The target is a GlcG/HbpS family heme-binding protein from Pseudomonadota.

Target sequence: MTGNQSLLTERSIDAQTATRLIEVAEDGAREIGARVSIAVVDHGGHLVAFRRMDGAYPGSIEASIGKARSCAGFRTPLAQFGKMAEHQSWLGNLPGLIPLGGAVPLWTGEPNESDFVGAVSVSGHTEDTEQQLAERAAQAFRV

Starting binder sequence: LSDLTEEQIEDFKEFFAEEVAENGPEFFGTDDLDDLAEFVSDHLEEGNPYIIALLRAYVAHKKSQ

Folding the sequences together gives this model.
């Protein structure tokens, strides 16, 4: 039994903050001429906010939402799994994992030492750029 | 996880910690293998279905080698 009443309390990013992170990632994309979709999910991997920039490929919509959810489930930057997949081909068969960079978890402080509250993702450009834009948005996250 | 041995779980923890330490420790802020293995342990104890699925996939992969 976890807790004294079989209940857990979880914290999640709110919509206003999620929208602000999206704006940070979008600004970064504009600086390099990228057209992307950006998604933010909560602690449970459920969509909180989403933006498709004009000109972003339609395929980036579901890719960004899926990567954000996948990232939230593993609480690990997807770039880590993208790198692992280069040598661990079995990762491609794992349900729920999208082993491609472009999503990072959101922590209220240091990873593993604070609350996990969601994830932010970017899709529609190169994997490294998507990861860098997601990281930039996460760095703007403050509690 | 009653169907997995302690050795299988520890092997996975070491694998995950080593992969993170080698390939991208900057997000975790550490390359300390014990800290990285603790991340895995905490999520397994929470019953995180994603980390459990990763563990099971790893174990199956090892059996196929």
């Amino acid at each position: 039994m976890t807790g004294n009443q079989s209940l857990l309390t979880e914290r999640s990013i709110d919509a206003q903050t999620a929208t602000r992170l999206i704006e940070v990632a979008e600004d970064g994309a504009r600086e390099i001429g990228a057209r992307v979709s950006i998604a933010v999910v909560d602690h449970g991997g459920h969509l909180v906010a989403f933006r498709r920039m004009d000109g972003a490929y339609p395929g980036s919509i579901e890719a960004s939402i899926g990567k954000a959810r996948s990232c939230a489930g593993f609480r690990t930057p997807l770039a880590q799994f993208g790198k692992m997949a280069e040598h661990q081909s079995w990762l491609g068969n794992l349900p729920g994992l999208i082993p491609l960079g472009g999503a990072v978890p959101l922590w209220t402080g240091e990873p593993n030492e604070s609350d996990f509250v969601g994830a932010v993702s970017v899709s529609g450009h190169t994997e490294d750029t998507e990861q860098q834009l997601a990281e930039r948005a996460a760095q703007a996250f403050r509690v | 996880l009653s169907d997995l041995t302690e050795e299988q779980i520890e092997d996975f923890k070491e694998f995950f910690a080593e992969e993170v330490a080698e390939n991208g420790p900057e997000f975790f802020g550490t390359d300390d293998l014990d800290d990285l293995a603790e991340f895995v342990s905490d999520h397994l104890e929470e019953g995180n279905p994603y980390i459990i699925a990763l563990l099971r996939a790893y174990v199956a992969h090892k059996k196929s080698q």

Every structure and outcome here is a computed prediction, not a laboratory measurement.

## Round 1: position 46

The first mutation is E to V at binder position 46, in helix 2, where the glutamate forms a salt bridge with target R75. The prediction classes it as affinity-reducing, so the starting design remains the reference, our best design so far. The variant has no reliable docked position, plausibly because valine cannot pair with arginine's charge.

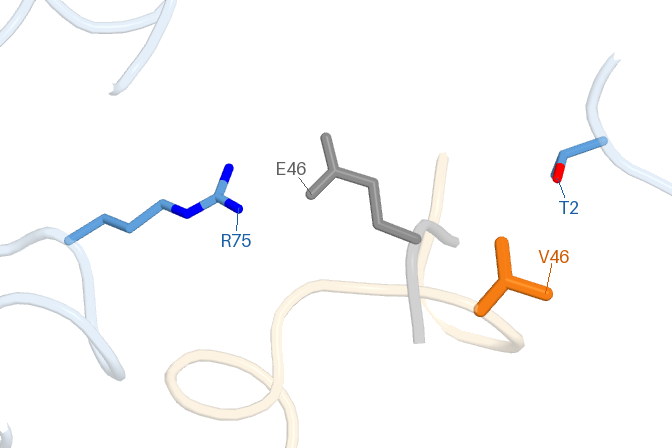
E to V at position 46 near target T2 and R75, with the old side chain gray, the new one orange and target residues blue. Throughout, dashed lines are the polar contacts of just the one model drawn; the text goes by what most predictions agree on, which may be fewer bonds.

## Round 2: position 50

Next is Y to F at position 50, in helix 3, where tyrosine rests against target G73, F74 and G96. Introduced into the reference, it produces a predicted loss in binding and is dropped. The binder's placement becomes uncertain. The missing hydroxyl seems to matter, though the contacts do not show why.

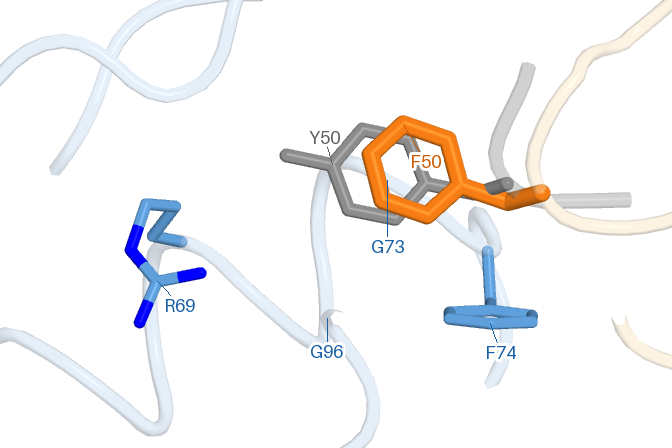
Y to F at position 50, with target G73, F74 and G96.

## Round 3: position 20

Valine on helix 1 contacts target Q80, and the mutation is V to M at position 20. According to the prediction, this variant binds far better, and it becomes the reference. Methionine only grazes Q80, but binder F27 and F28 now reach that residue, while some contacts with target R75 and F81 disappear. The gain may come from a resettled interface.

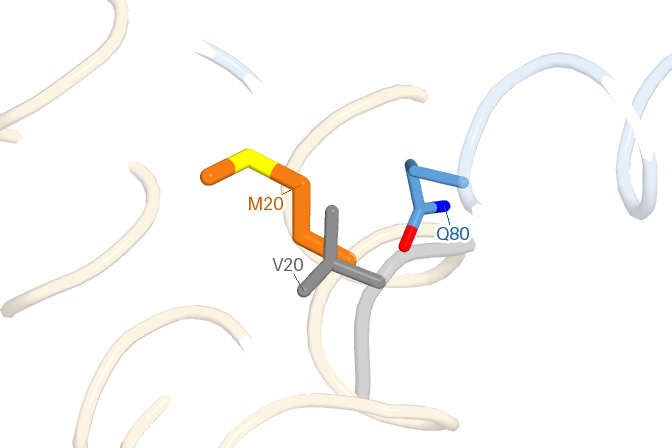
V to M at position 20, with target Q80.

## Round 4: position 26

With E to D at position 26, we shorten a helix 1 side chain lying near the like-charged target E135. Computed affinity is about the same, and the reference stays. Aspartate makes no lasting target contact, suggesting that any repulsion costs little.

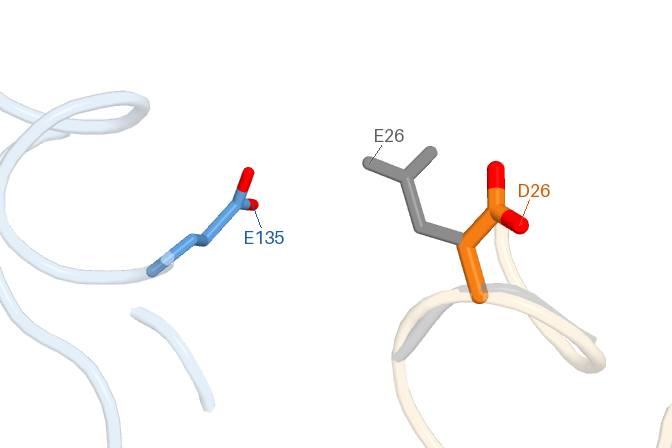
E to D at position 26, with target E135.

## Round 5: position 61

Histidine on helix 3 lies against target W90, and we try H to M at position 61. The modelled interaction is severely undermined, so histidine stays. No dependable binding arrangement emerges. A flat ring may suit the tryptophan better than a flexible chain does.

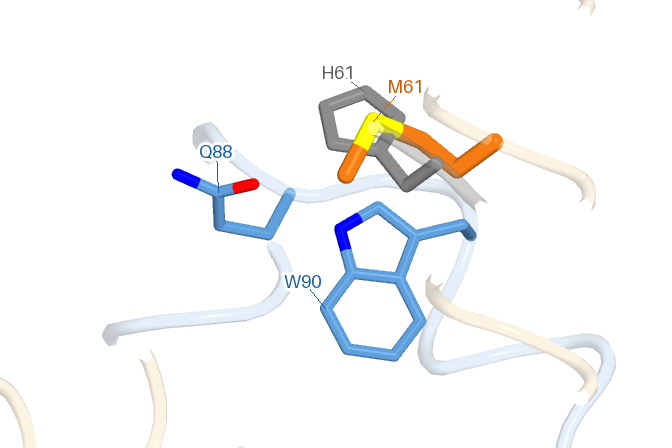
H to M at position 61, with target Q88 and W90.

## Round 6: position 58

The mutation Y to I at position 58 changes another helix 3 neighbor of target W90. In silico it looks like a large downgrade, and it is discarded. The variant cannot be placed reliably, perhaps because branched isoleucine lacks the ring's reach and broad face.

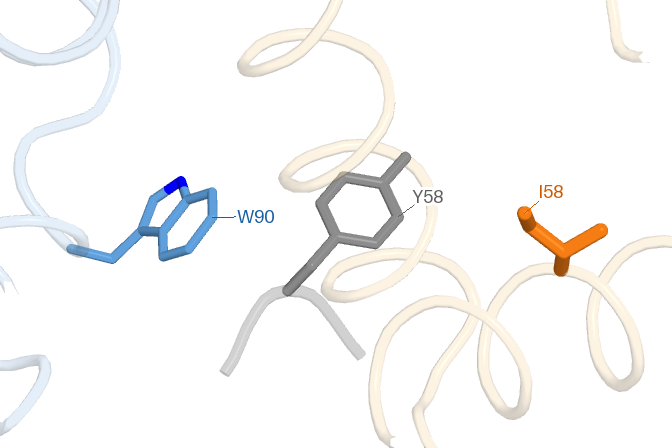
Y to I at position 58, with target W90.

## Round 7: position 28

Now comes F to L at position 28, where the helix 1 ring meets target T76, P77 and Q80. This is predicted to be strongly affinity-reducing, and the reference stands. The docking is uncertain. Leucine is also hydrophobic, so ring size or shape probably matters here.

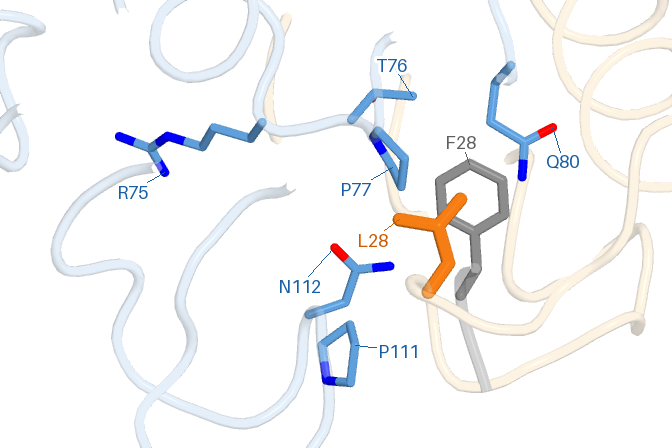
F to L at position 28, with target T76, P77 and Q80.

## Round 8: position 19

Glutamate on helix 1 has a backbone hydrogen bond to target Q80 and leans on target M84. Introducing E to L at position 19 produces a large predicted loss in binding, so glutamate is retained. No clear binding mode remains. Leucine could in principle keep a backbone bond, so the contacts leave the loss unexplained.

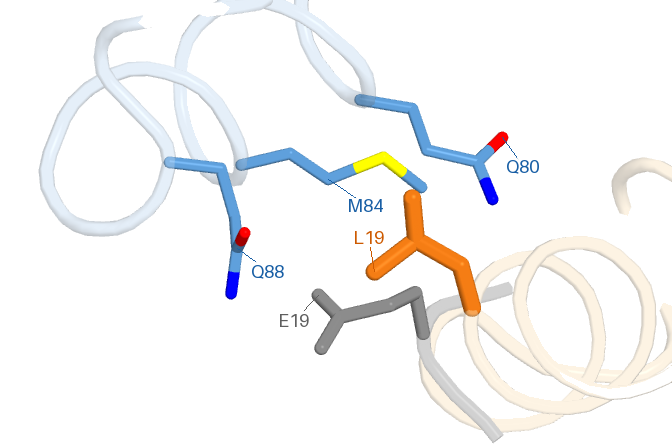
E to L at position 19, with target Q80, M84 and Q88.

## Round 9: position 51

We turn to I to Y at position 51, in helix 3, where isoleucine now only brushes target F74. The variant is predicted to bind better and becomes the reference. Tyrosine sits against F74 and hydrogen-bonds to both its backbone and target T76. A long ring with a polar tip apparently serves the hydrophobic and polar parts of this patch together.

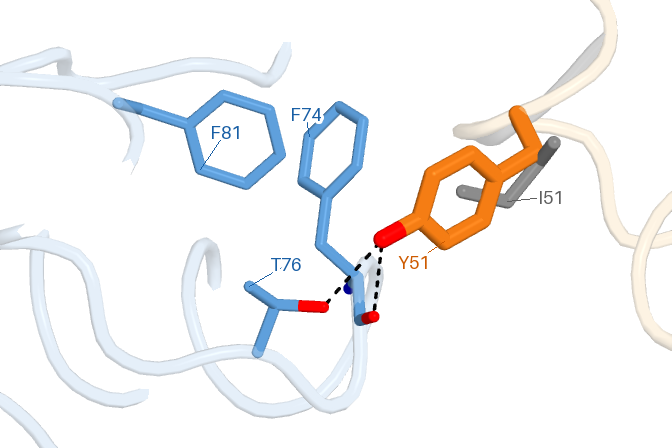
I to Y at position 51, with target F74, T76 and F81.

## Round 10: position 54

Leucine on helix 3 nestles among target F74, W90 and L94, and the mutation is L to V at position 54. Expected affinity is much lower, so leucine stays. Valine touches the same residues, so the contacts alone do not explain the drop. The shorter side chain may fill the space poorly, and valine is also less favorable in helices.

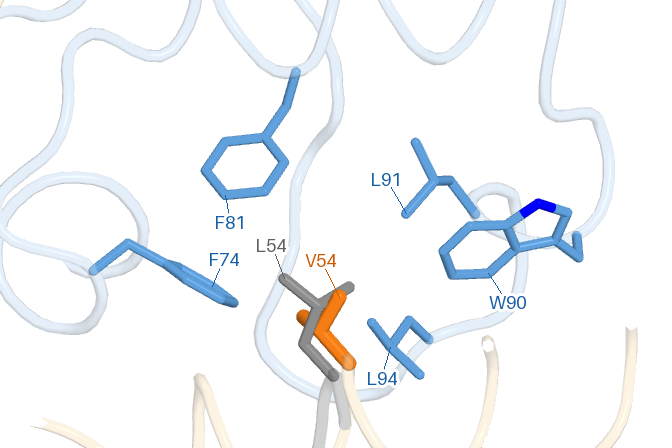
L to V at position 54, with target F74, W90 and L94.

## Round 11: position 16

The mutation F to Y at position 16 adds a hydroxyl to a helix 1 ring touching target F81 and M84. The modelled binding strength is essentially undisturbed, and the reference is kept. Tyrosine only skims target T76, while binder M20 reaches F81, which may compensate.

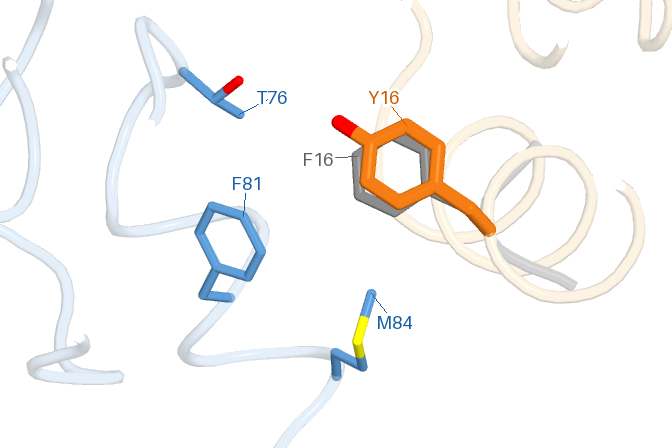
F to Y at position 16, with target T76, F81 and M84.

## Round 12: position 15

Phenylalanine on helix 1 covers target M84, Q88 and W90, and we try F to M at position 15. In silico this looks like an even trade, and it is not adopted. Methionine keeps only W90, but binder E19 gains a hydrogen bond to Q88, possibly offsetting the lost contacts.

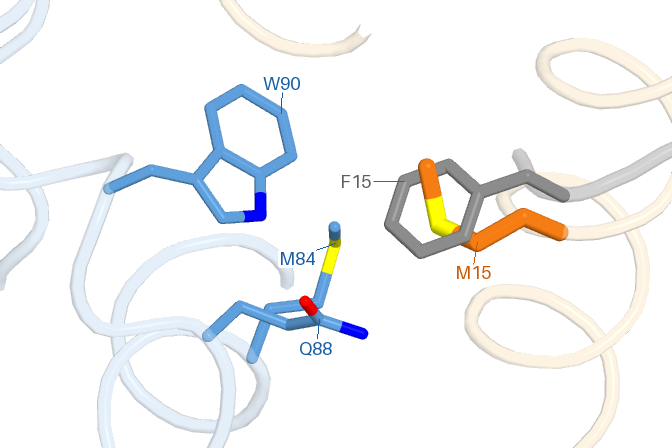
F to M at position 15, with target M84, Q88 and W90.

## Round 13: position 15

The same ring, still against target M84, Q88 and W90, now undergoes F to Y at position 15. The prediction is roughly affinity-neutral, so phenylalanine stays. Tyrosine retains M84 and W90 and hydrogen-bonds to Q88, so an added bond need not bring a gain. Contact with W90, shared by all the residues tried here, may be what counts.

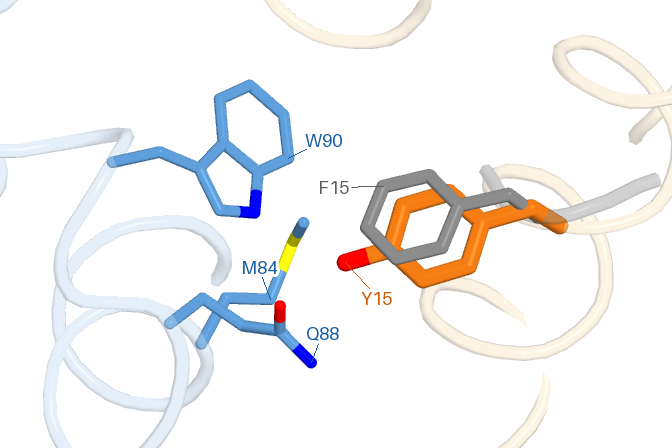
F to Y at position 15, with target M84, Q88 and W90.

## Round 14: position 28

In the current reference, binder F28 makes only glancing contact with target P111. Introducing F to Y at position 28 produces a predicted gain in binding, and this variant becomes the reference. Tyrosine lies against target T76 and hydrogen-bonds to target Q80, although binder N23 loses its own bond to Q80. Likely the hydroxyl anchors the ring, a shape that leucine could not supply.

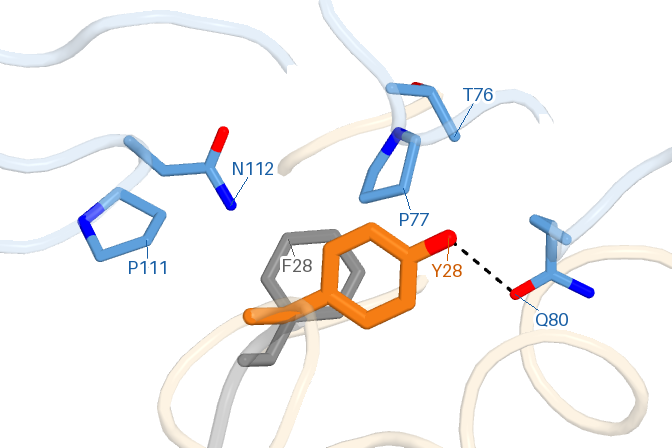
F to Y at position 28, with target T76, Q80 and P111.

## Round 15: position 51

Binder Y51 contacts target F74 and hydrogen-bonds to its backbone and to target T76. With Y to S at position 51, the variant is predicted to bind far worse, so tyrosine remains. Its placement is unresolved. Serine has a hydroxyl but probably lacks both the reach to use it and the hydrophobic bulk of tyrosine or isoleucine.

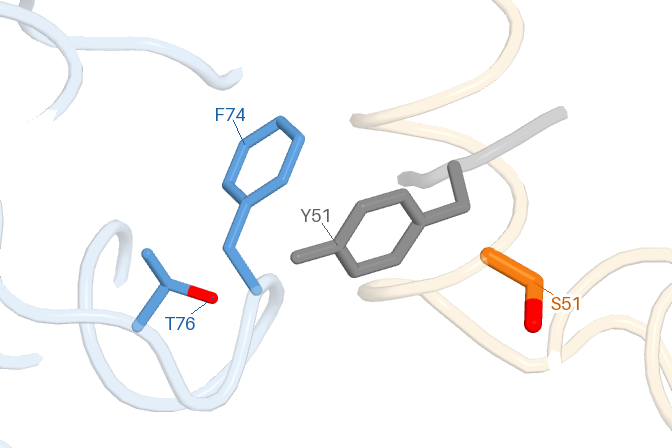
Y to S at position 51, with target F74 and T76.

## Round 16: position 16

The mutation F to H at position 16 alters a ring now touching target Q80, F81 and M84. Computed affinity is much lower, and the reference holds. The variant finds no convincing seat on the target. Since tyrosine is tolerated, histidine may be too small or too polar here.

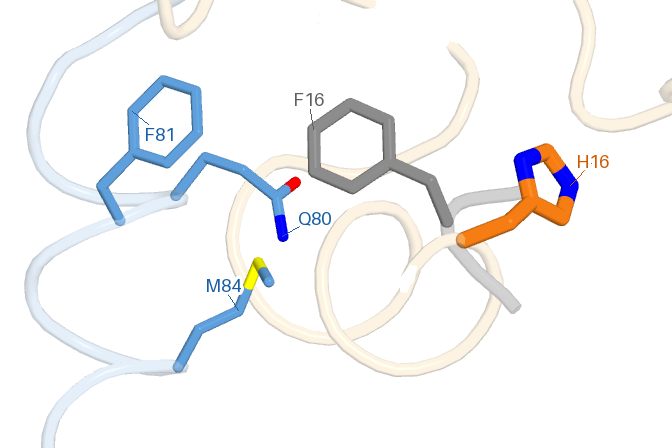
F to H at position 16, with target Q80, F81 and M84.

## Round 17: position 27

Phenylalanine on helix 1 spans target P77, A79 and Q80, and we make F to I at position 27. The predicted interaction is weakened, so the mutation is dropped. Isoleucine keeps those neighbors and adds target K83, so the contacts do not account for the loss. A flat ring may simply fit better.

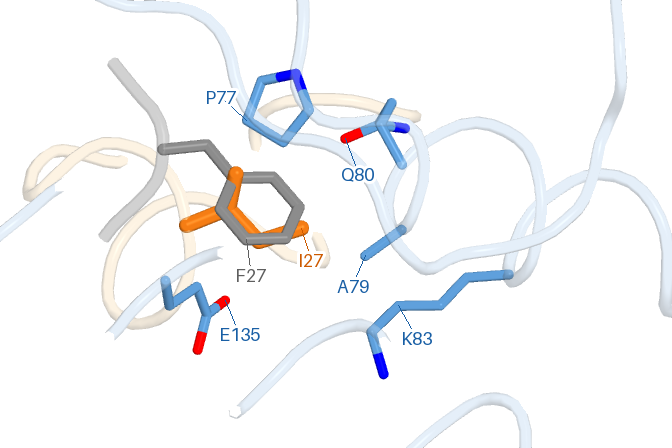
F to I at position 27, with target P77, A79 and Q80.

## The resulting design

The best design comes from round 14 and carries V to M at position 20, I to Y at position 51 and F to Y at position 28. It has a confidently modelled interface and is predicted to bind far better than the start.

Final binder sequence: LSDLTEEQIEDFKEFFAEEMAENGPEFYGTDDLDDLAEFVSDHLEEGNPYYIALLRAYVAHKKSQ

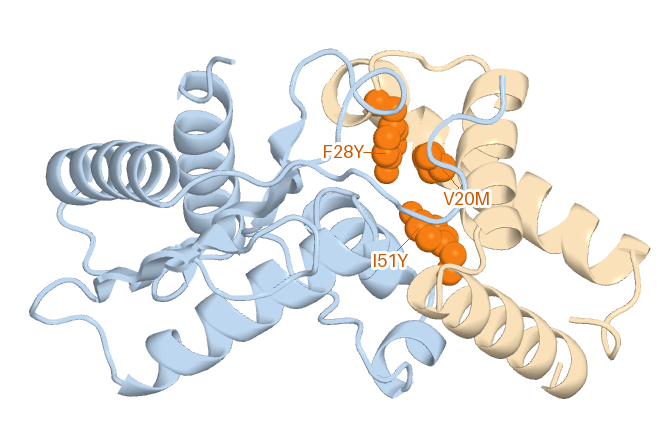
The final complex, with the target pale blue, the binder pale orange and the mutated side chains as orange spheres.

## What the target wants

The predictions favor an interface carried by binder helices 1 and 3. Around target F74, W90 and L94, they prefer leucine at binder position 54, with the rings of Y58 and H61 against W90. Near target F81 and M84, position 16 takes phenylalanine or tyrosine, while position 15 also accepts methionine.

Along the target stretch from G73 to Q80, they favor phenylalanine at binder position 27 and tyrosines at 28, 50 and 51, with Y28 and Y51 supplying hydrogen bonds. Methionine is preferred to valine at position 20, despite little direct contact.

The predictions argue against replacing the rings at 27, 28, 58 and 61 with aliphatic side chains, shrinking 51 or 54, putting histidine at 16, removing the hydroxyl at 50, or making E19 or E46 hydrophobic.